# Mutations in a minibinder against a Pseudonocardia Hsp90 activator-like domain

Target, the Activator of Hsp90 ATPase homologue 1/2-like C-terminal domain-containing protein from Pseudonocardia (possibly one domain of it): MSVVSVEKDASARTLTITAEFDAPAERVWRLWAEPRTLERWWFPPGVTATVHEHDLVVGGRVTYDCATPDGPRSGSWAVSHVDEPRRVEFTMSDPGVPSTSVCITVADRPGGTRVTILVRFAGGDDMELLLSLGFDRGLSAAVAQGDDLLAAES

Starting design, an 87-residue minibinder: SAAERRRAARREVIRMFRRIPDGEEPPEAAPERVRGYLPFIDPEDREALIEALRERLDVLQRLPFRPPGAPELREAARDILRILEEA

Predicted structure:
Amino acid sequence: MSVVSVEKDASARTLTITAEFDAPAERVWRLWAEPRTLERWWFPPGVTATVHEHDLVVGGRVTYDCATPDGPRSGSWAVSHVDEPRRVEFTMSDPGVPSTSVCITVADRPGGTRVTILVRFAGGDDMELLLSLGFDRGLSAAVAQGDDLLAAES
Amino acid sequence: SAAERRRAARREVIRMFRRIPDGEEPPEAAPERVRGYLPFIDPEDREALIEALRERLDVLQRLPFRPPGAPELREAARDILRILEEA
């Protein structure tokens, strides 16, 4: 099982997803750190993503293009903090979508790894809009895809 | 003010669609409610609702995470737009 909780805090403007994996932290870290792996899970089913730039360092960028049933999309991360294999922070910016701040924390647990994905929204209206469109459910579904990859690549 | 009207329309659109992604109501329910509400909407509120719906559709099409129920949301939003624009 992967997602163990989904917590929303309107006053802090945060969405927190906690997930547990059976893999060690270094393998879980590769979900974000390897661009060919990131392409396979971070994006929903039916989306074909290509990651172009992938620099997980402070001031680095991750850029991608997606082919979707509704046409092409693009987006980027602006990386603001990295402590491999424990933490990465970035601002996620897709044209026409409110930007979000994302903090990934990777911690050991008995038998595997606990990951916290903390999303912070710039405003309450942005949070309400994105959650009303199912942002939380989409992110949870992506985490399940990542868990499947880790199980297959053991 | 125009800004207040836009914020109110955005909130109304969010309320219309909150339950569809959860499977708590069918996608045709919101268009049906709008059809009943339509005679009581003044033109400026109608325009604000159209703008808010177009914004929501644009964001939905561009989300990096496509949620369950996205096709149903898109269909409901397009139906409501048709209703509002034909008035």
């Amino acid at each position: 099982m992967s997602v163990v909780s989904v917590e929303k805090d309107a006053s802090a403007r945060t969405l927190t997803i906690t997930a547990e994996f059976d893999a060690p932290a270094e393998r879980v870290w590769r979900l974000w750190a390897e661009p060919r792996t990131l392409e396979r899970w971070w994006f929903p089913p039916g989306v074909t993503a290509t990651v172009h730039e992938h620099d997980l360092v402070v001031g680095g960028r991750v850029t991608y293009d997606c082919a979707t049933p509704d046409g092409p999309r693009s987006g980027s991360w602006a990386v603001s903090h990295v402590d491999e294999p424990r933490r990465v922070e970035f601002t996620m910016s897709d044209p026409g979508v409110p930007s979000t701040s994302v903090c990934i924390t990777v911690a050991d647990r008995p038998g595997g790894t606990r990951v916290t994905i903390l999303v912070r929204f710039a405003g309450g209206d942005d949070m309400e809009l994105l959650l009303s469109l199912g942002f939380d459910r989409g992110l949870s579904a992506a985490v399940a895809q990542g868990d499947d990859l880790l199980a297959a690549e053991s | 003010s125009a800004a207040e009207r836009r914020r109110a329309a955005r909130r109304e659109v969010i309320r219309m669609f909150r339950r569809i992604p959860d499977g708590e109501e069918p996608p045709e329910a919101a268009p049906e409610r709008v059809r009943g509400y339509l005679p009581f909407i003044d033109p400026e509120d109608r325009e604000a609702l159209i703008e808010a719906l177009r914004e929501r559709l644009d964001v939905l099409q561009r989300l990096p995470f496509r949620p369950p129920g996205a096709p149903e949301l898109r269909e409901a939003a397009r139906d409501i737009l048709r209703i509002l624009e034909e008035a």

The site combines the target's helical stretch around L129, S132, L133 and R137 with a hydrophobic pocket lined by W42, M92, F135 and L139. The binder meets it mainly through helices 1 and 3 and the loop that follows helix 3.

All structures and outcomes here are computed predictions, not measurements. Every mutation is in the binder, and each variant is built on and compared with the incumbent, the best design so far.

## R62K

R62, at the end of helix 3, rests against target R73 and G96. With lysine there, computed binding is essentially unchanged, and the starting design remains the incumbent. K62 keeps only the G96 contact, which suggests that arginine contributes little by lying beside the like-charged R73.

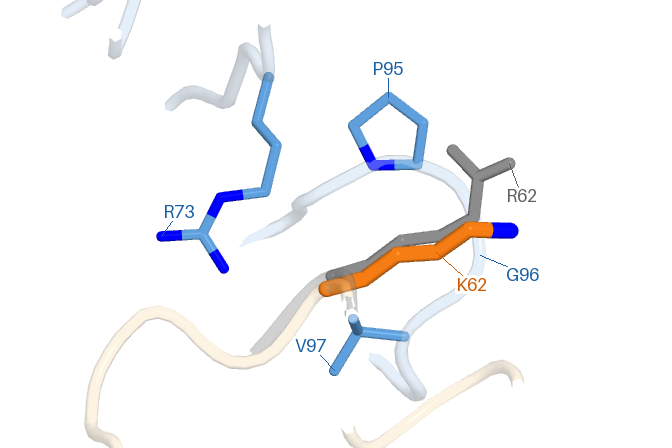
R62K near target R73, G96 and V97, with the old side chain in gray, the new one in orange and target residues in blue. In every panel, a dashed line is a polar contact in that particular model; the discussion ignores those that don't recur across predictions.

## R56I and F65V

R56 in helix 3 lies against target L129 and L133 and hydrogen-bonds to S132, while loop residue F65 occupies the pocket among target W42, M92, F135 and L139. The pair of mutations is predicted to destabilize the complex severely and is dropped. No reliable binding mode emerges. Valine may underfill the pocket, and isoleucine has no side-chain hydrogen bond to offer, but the two effects cannot be separated.

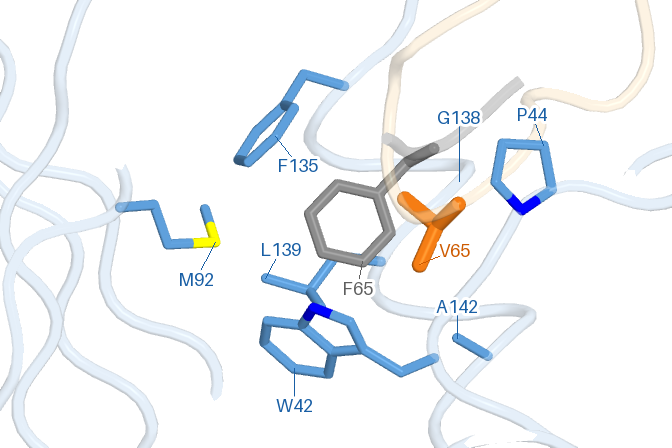
F65V among target W42, M92, F135 and L139.

## L63M

L63, in the loop after helix 3, contacts target L133 and F135. Methionine outperforms it in silico, and this variant becomes the incumbent. M63 keeps both partners and also reaches target V97. Its longer, flexible side chain probably spans this hydrophobic patch more fully.

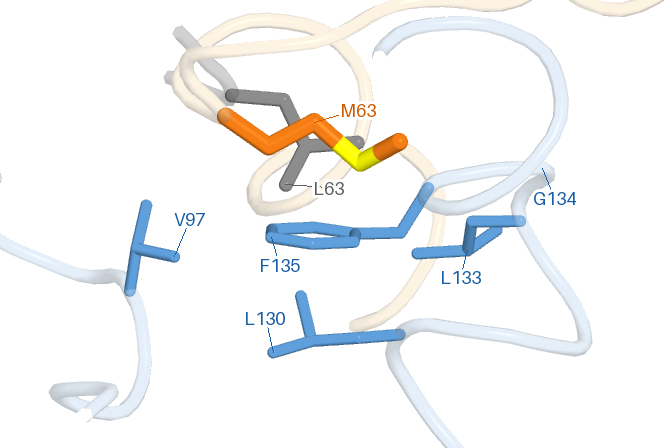
L63M beside target V97, L133 and F135.

## R56L and P67Q

In the incumbent, R56 leans on target L129, and loop residue P67 sits against target L133 and G134. The modelled interface deteriorates sharply, so neither mutation is kept. L56 contacts L133 instead, while Q67 hydrogen-bonds to target R137 and the L133 backbone. These bonds may fail to compensate for the loss of proline's rigidity or arginine's reach.

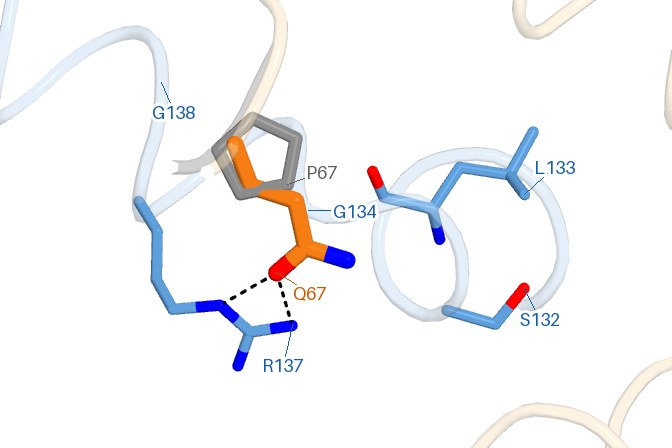
P67Q beside target L133, G134 and R137.

## M63I

M63 bridges target V97, L133 and F135. The isoleucine variant is predicted to bind worse, and methionine stays. I63 touches target L130 and L133 but loses V97 and F135. As with leucine, a shorter, branched side chain seems unable to cover the whole patch.

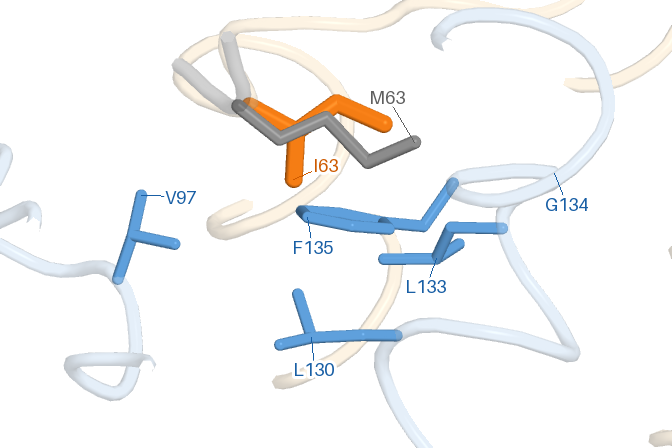
M63I with target V97, L130, L133 and F135.

## I14T

I14 in helix 1 has no persistent partner on the target in the incumbent. Threonine leaves computed binding about level and is not adopted. T14 makes no lasting contact either, consistent with a peripheral position.

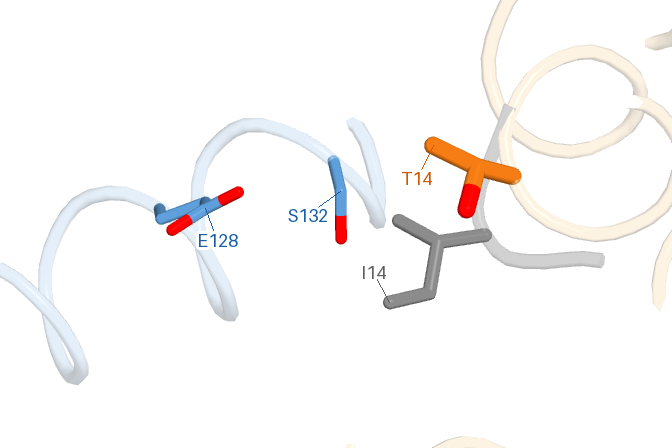
I14T near target E128 and S132.

## D22E and P67R

D22 in helix 1 forms a salt bridge with target R137, and P67 adjoins target L133 and G134. This variant underperforms heavily in silico and is discarded. The model cannot place it with confidence. Arginine could loosen the loop and repel R137, or the longer glutamate could misalign the salt bridge; neither mutation is tested alone.

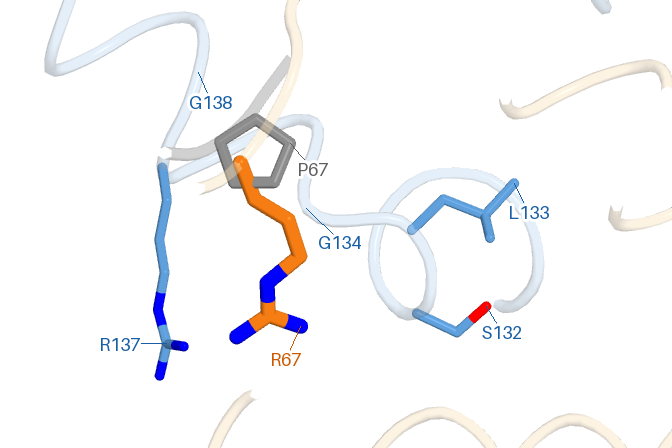
P67R near target L133, G134 and R137.

## R66I

Loop residue R66 only grazes target P44, V47, T68, D70 and G138 in the incumbent. The modelled interface neither improves nor deteriorates appreciably, and arginine is retained. I66 settles against target P44 while binder M63 loses target F135, so gain and loss may cancel.

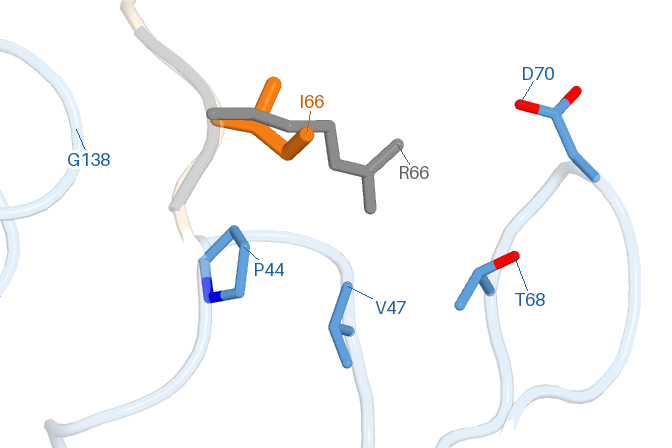
R66I near target P44, V47 and D70.

## F17L and P21Q

F17 in helix 1 contacts target L133, and nearby P21 brushes target R137. Together the mutations are predicted to stabilize the complex, and both enter the incumbent. L17 makes only slight contact with L133, whereas Q21 hydrogen-bonds to the target's S132 backbone and forms a further backbone hydrogen bond with R137. Binder I14 also regains target E128 and S132. The polar contacts offer a plausible explanation, although neither mutation is isolated.

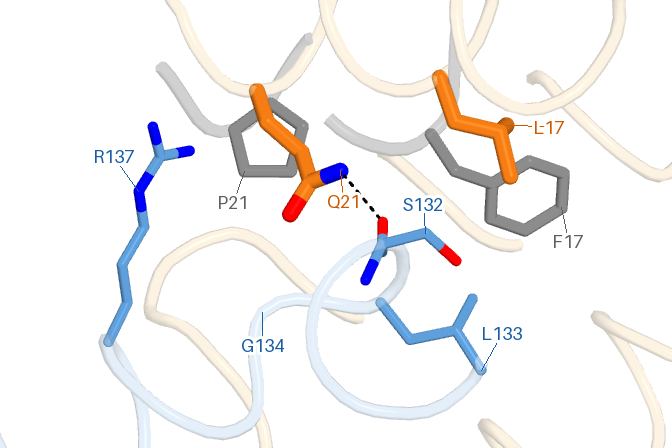
P21Q and F17L beside target S132, L133 and R137.

## Q21Y

Q21 hydrogen-bonds with target S132 and R137. Tyrosine is predicted to bind about equally well, so glutamine stays. Y21 hydrogen-bonds to the backbone of target L131 and S132 and lies along S132, L133, G134 and R137. Both residues can engage exposed backbone, which may matter more here than added surface.

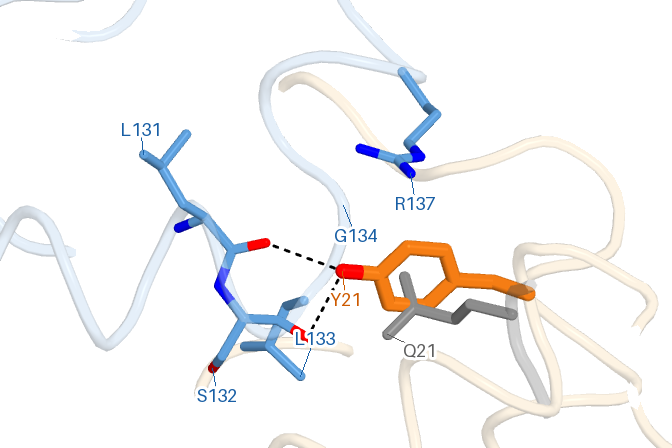
Q21Y along target L131, S132, G134 and R137.

## F65H

F65 contacts target W42, M92, F135, G138, L139 and A142. With histidine, computed binding goes up substantially, giving a new incumbent. H65 retains W42, M92, F135 and L139, trades G138 and A142 for F43 and P44, and hydrogen-bonds to the W42 backbone. Imidazole likely suits the pocket because it supplies a flat ring while satisfying a polar backbone group that phenylalanine cannot.

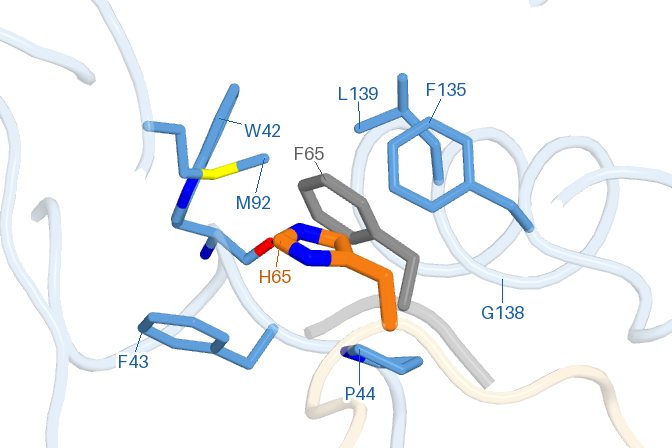
F65H among target W42, F43, P44, M92 and F135.

## R10L and P67A

R10 in helix 1 forms a salt bridge with target E128, and P67 rests against target L133 and G134. The variant is predicted to bind much worse and is set aside. L10 has no stable contact, and A67 touches G134 and R137 but leaves L133. Every replacement of P67 accompanies a large drop, hinting that proline shapes the loop, but each comes with a second mutation.

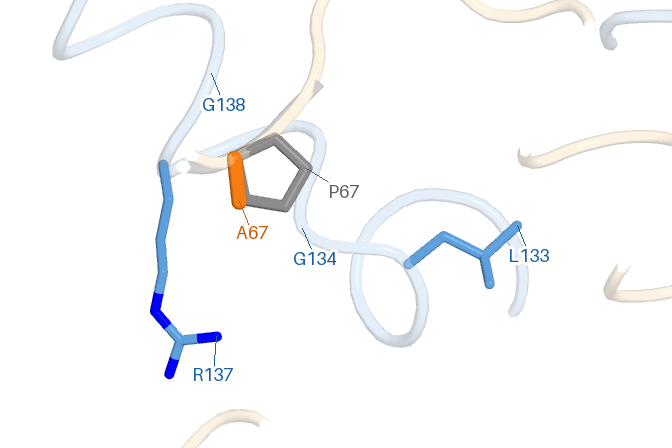
P67A beside target L133, G134 and R137.

## Q61E

Q61 in helix 3 touches target D70 and has a backbone hydrogen bond with target R73. Glutamate performs about the same in silico, and the incumbent stands. Both contacts persist. Attraction to R73 may offset repulsion from D70.

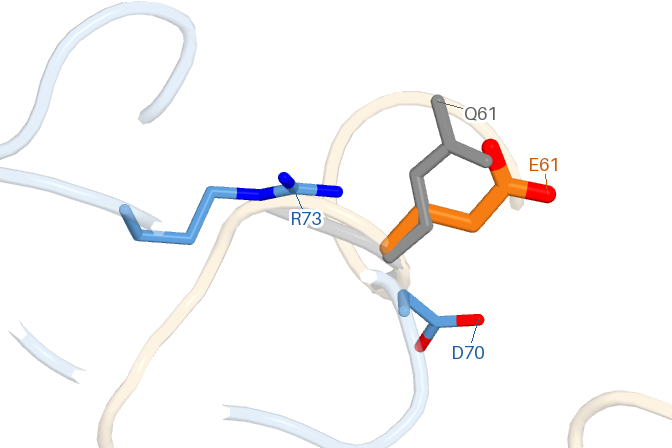
Q61E near target D70 and R73.

## Q61Y

Tyrosine next replaces the same Q61, beside target D70 and R73. Computed binding goes down, and the mutation is not kept. Y61 makes the same contacts as glutamine, so they do not explain the decline.

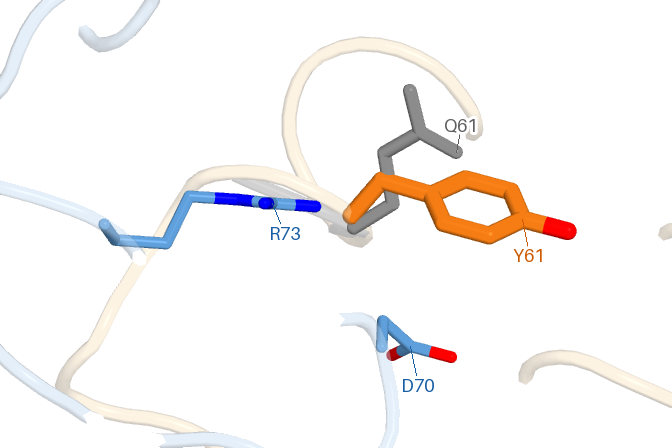
Q61Y near target D70 and R73.

## H65D

H65 fills the pocket and hydrogen-bonds to the backbone of target W42. With aspartate, the modelled interface deteriorates drastically, and histidine remains. The prediction yields no trustworthy arrangement of the complex. Aspartate lacks a ring, and burying its charge among hydrophobic side chains is probably costly, so polarity alone does not appear sufficient.

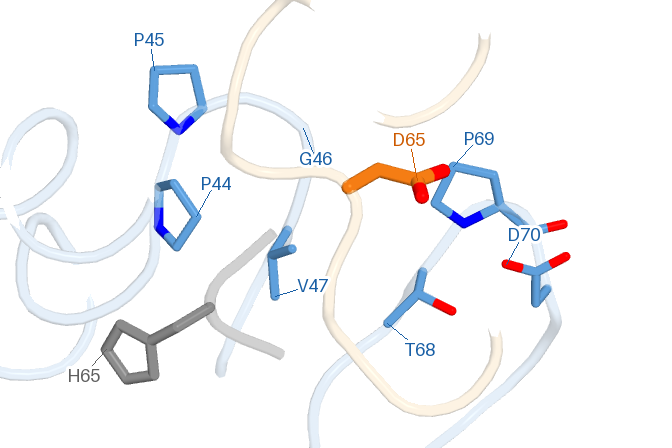
H65D, with the variant superimposed on the earlier design's pose, near target P44, V47, T68 and D70.

## R10K

R10 pairs with target E128 in a salt bridge. Lysine makes little difference to predicted binding and is not carried forward. K10 only skims E128, suggesting that a firm salt bridge is dispensable, at least while the positive charge remains.

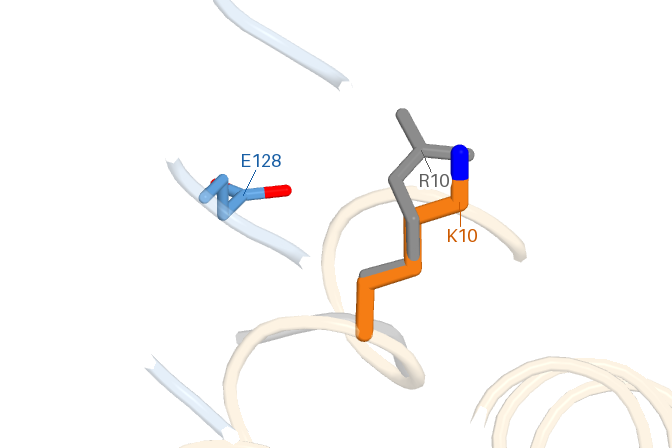
R10K near target E128.

## P64K

Loop residue P64 sits against target F43 and D94. The lysine variant underperforms in silico, leaving the incumbent in place. K64 forms a salt bridge with target D94, hydrogen-bonds to the target's S74 backbone and adds contacts with target Y64, C66 and R73. These gains do not explain the decline; losing proline's restraint immediately before binder H65 may outweigh them.

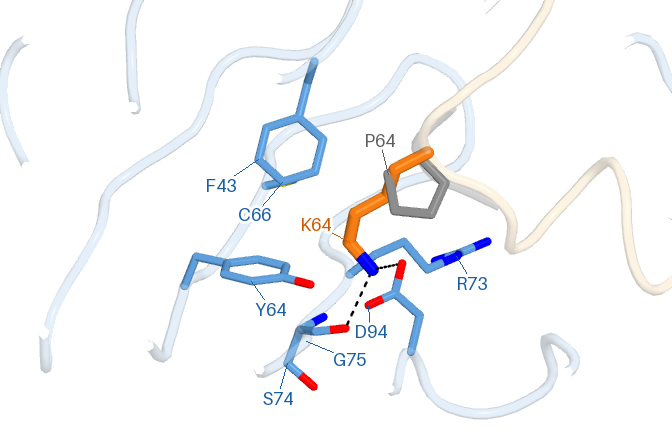
P64K among target F43, R73, S74 and D94.

## The final design

The best design carries F17L, P21Q, L63M and F65H. It has a confidently modelled interface and is predicted to bind far better than the starting design.

Final sequence: SAAERRRAARREVIRMLRRIQDGEEPPEAAPERVRGYLPFIDPEDREALIEALRERLDVLQRMPHRPPGAPELREAARDILRILEEA

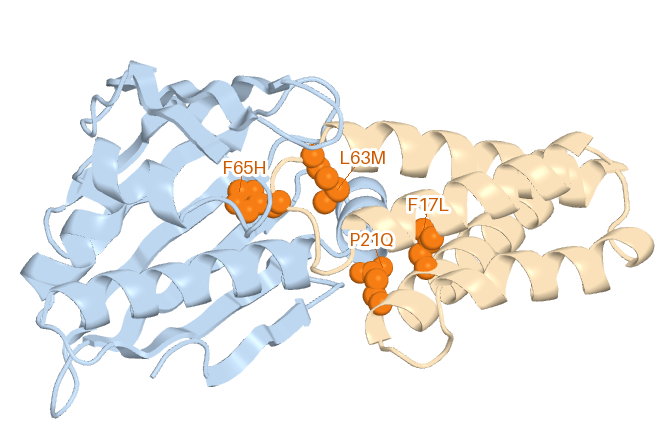
The final complex, with the target in pale blue, the binder in pale orange and side chains that differ from the start as orange spheres.

## What the predictions favor

The binder loop after helix 3 appears to carry the interface. Position 65 favors histidine, a ring that fits the target pocket and hydrogen-bonds to the W42 backbone. Position 63 favors methionine, long and flexible enough to span target V97, L133 and F135. Proline is preferred over lysine at 64 and is the safest choice at 67, although the evidence there comes from paired mutations.

Around the loop, binder R56, V59 and L60 cover target L129 and L133, and D22 pairs with target R137. Position 21 accepts glutamine or tyrosine, both able to hydrogen-bond to the target backbone around S132, in designs that also carry L17. Positions 10, 14, 62 and 66 tolerate the single substitutions tried, without predicted gain.

The predictions argue against aspartate at 65, branched side chains at 63 and tyrosine at 61, and less directly against valine at 65 and hydrophobic replacements for R56. Additional contacts do not by themselves improve computed binding, notably where they come at the cost of a loop proline.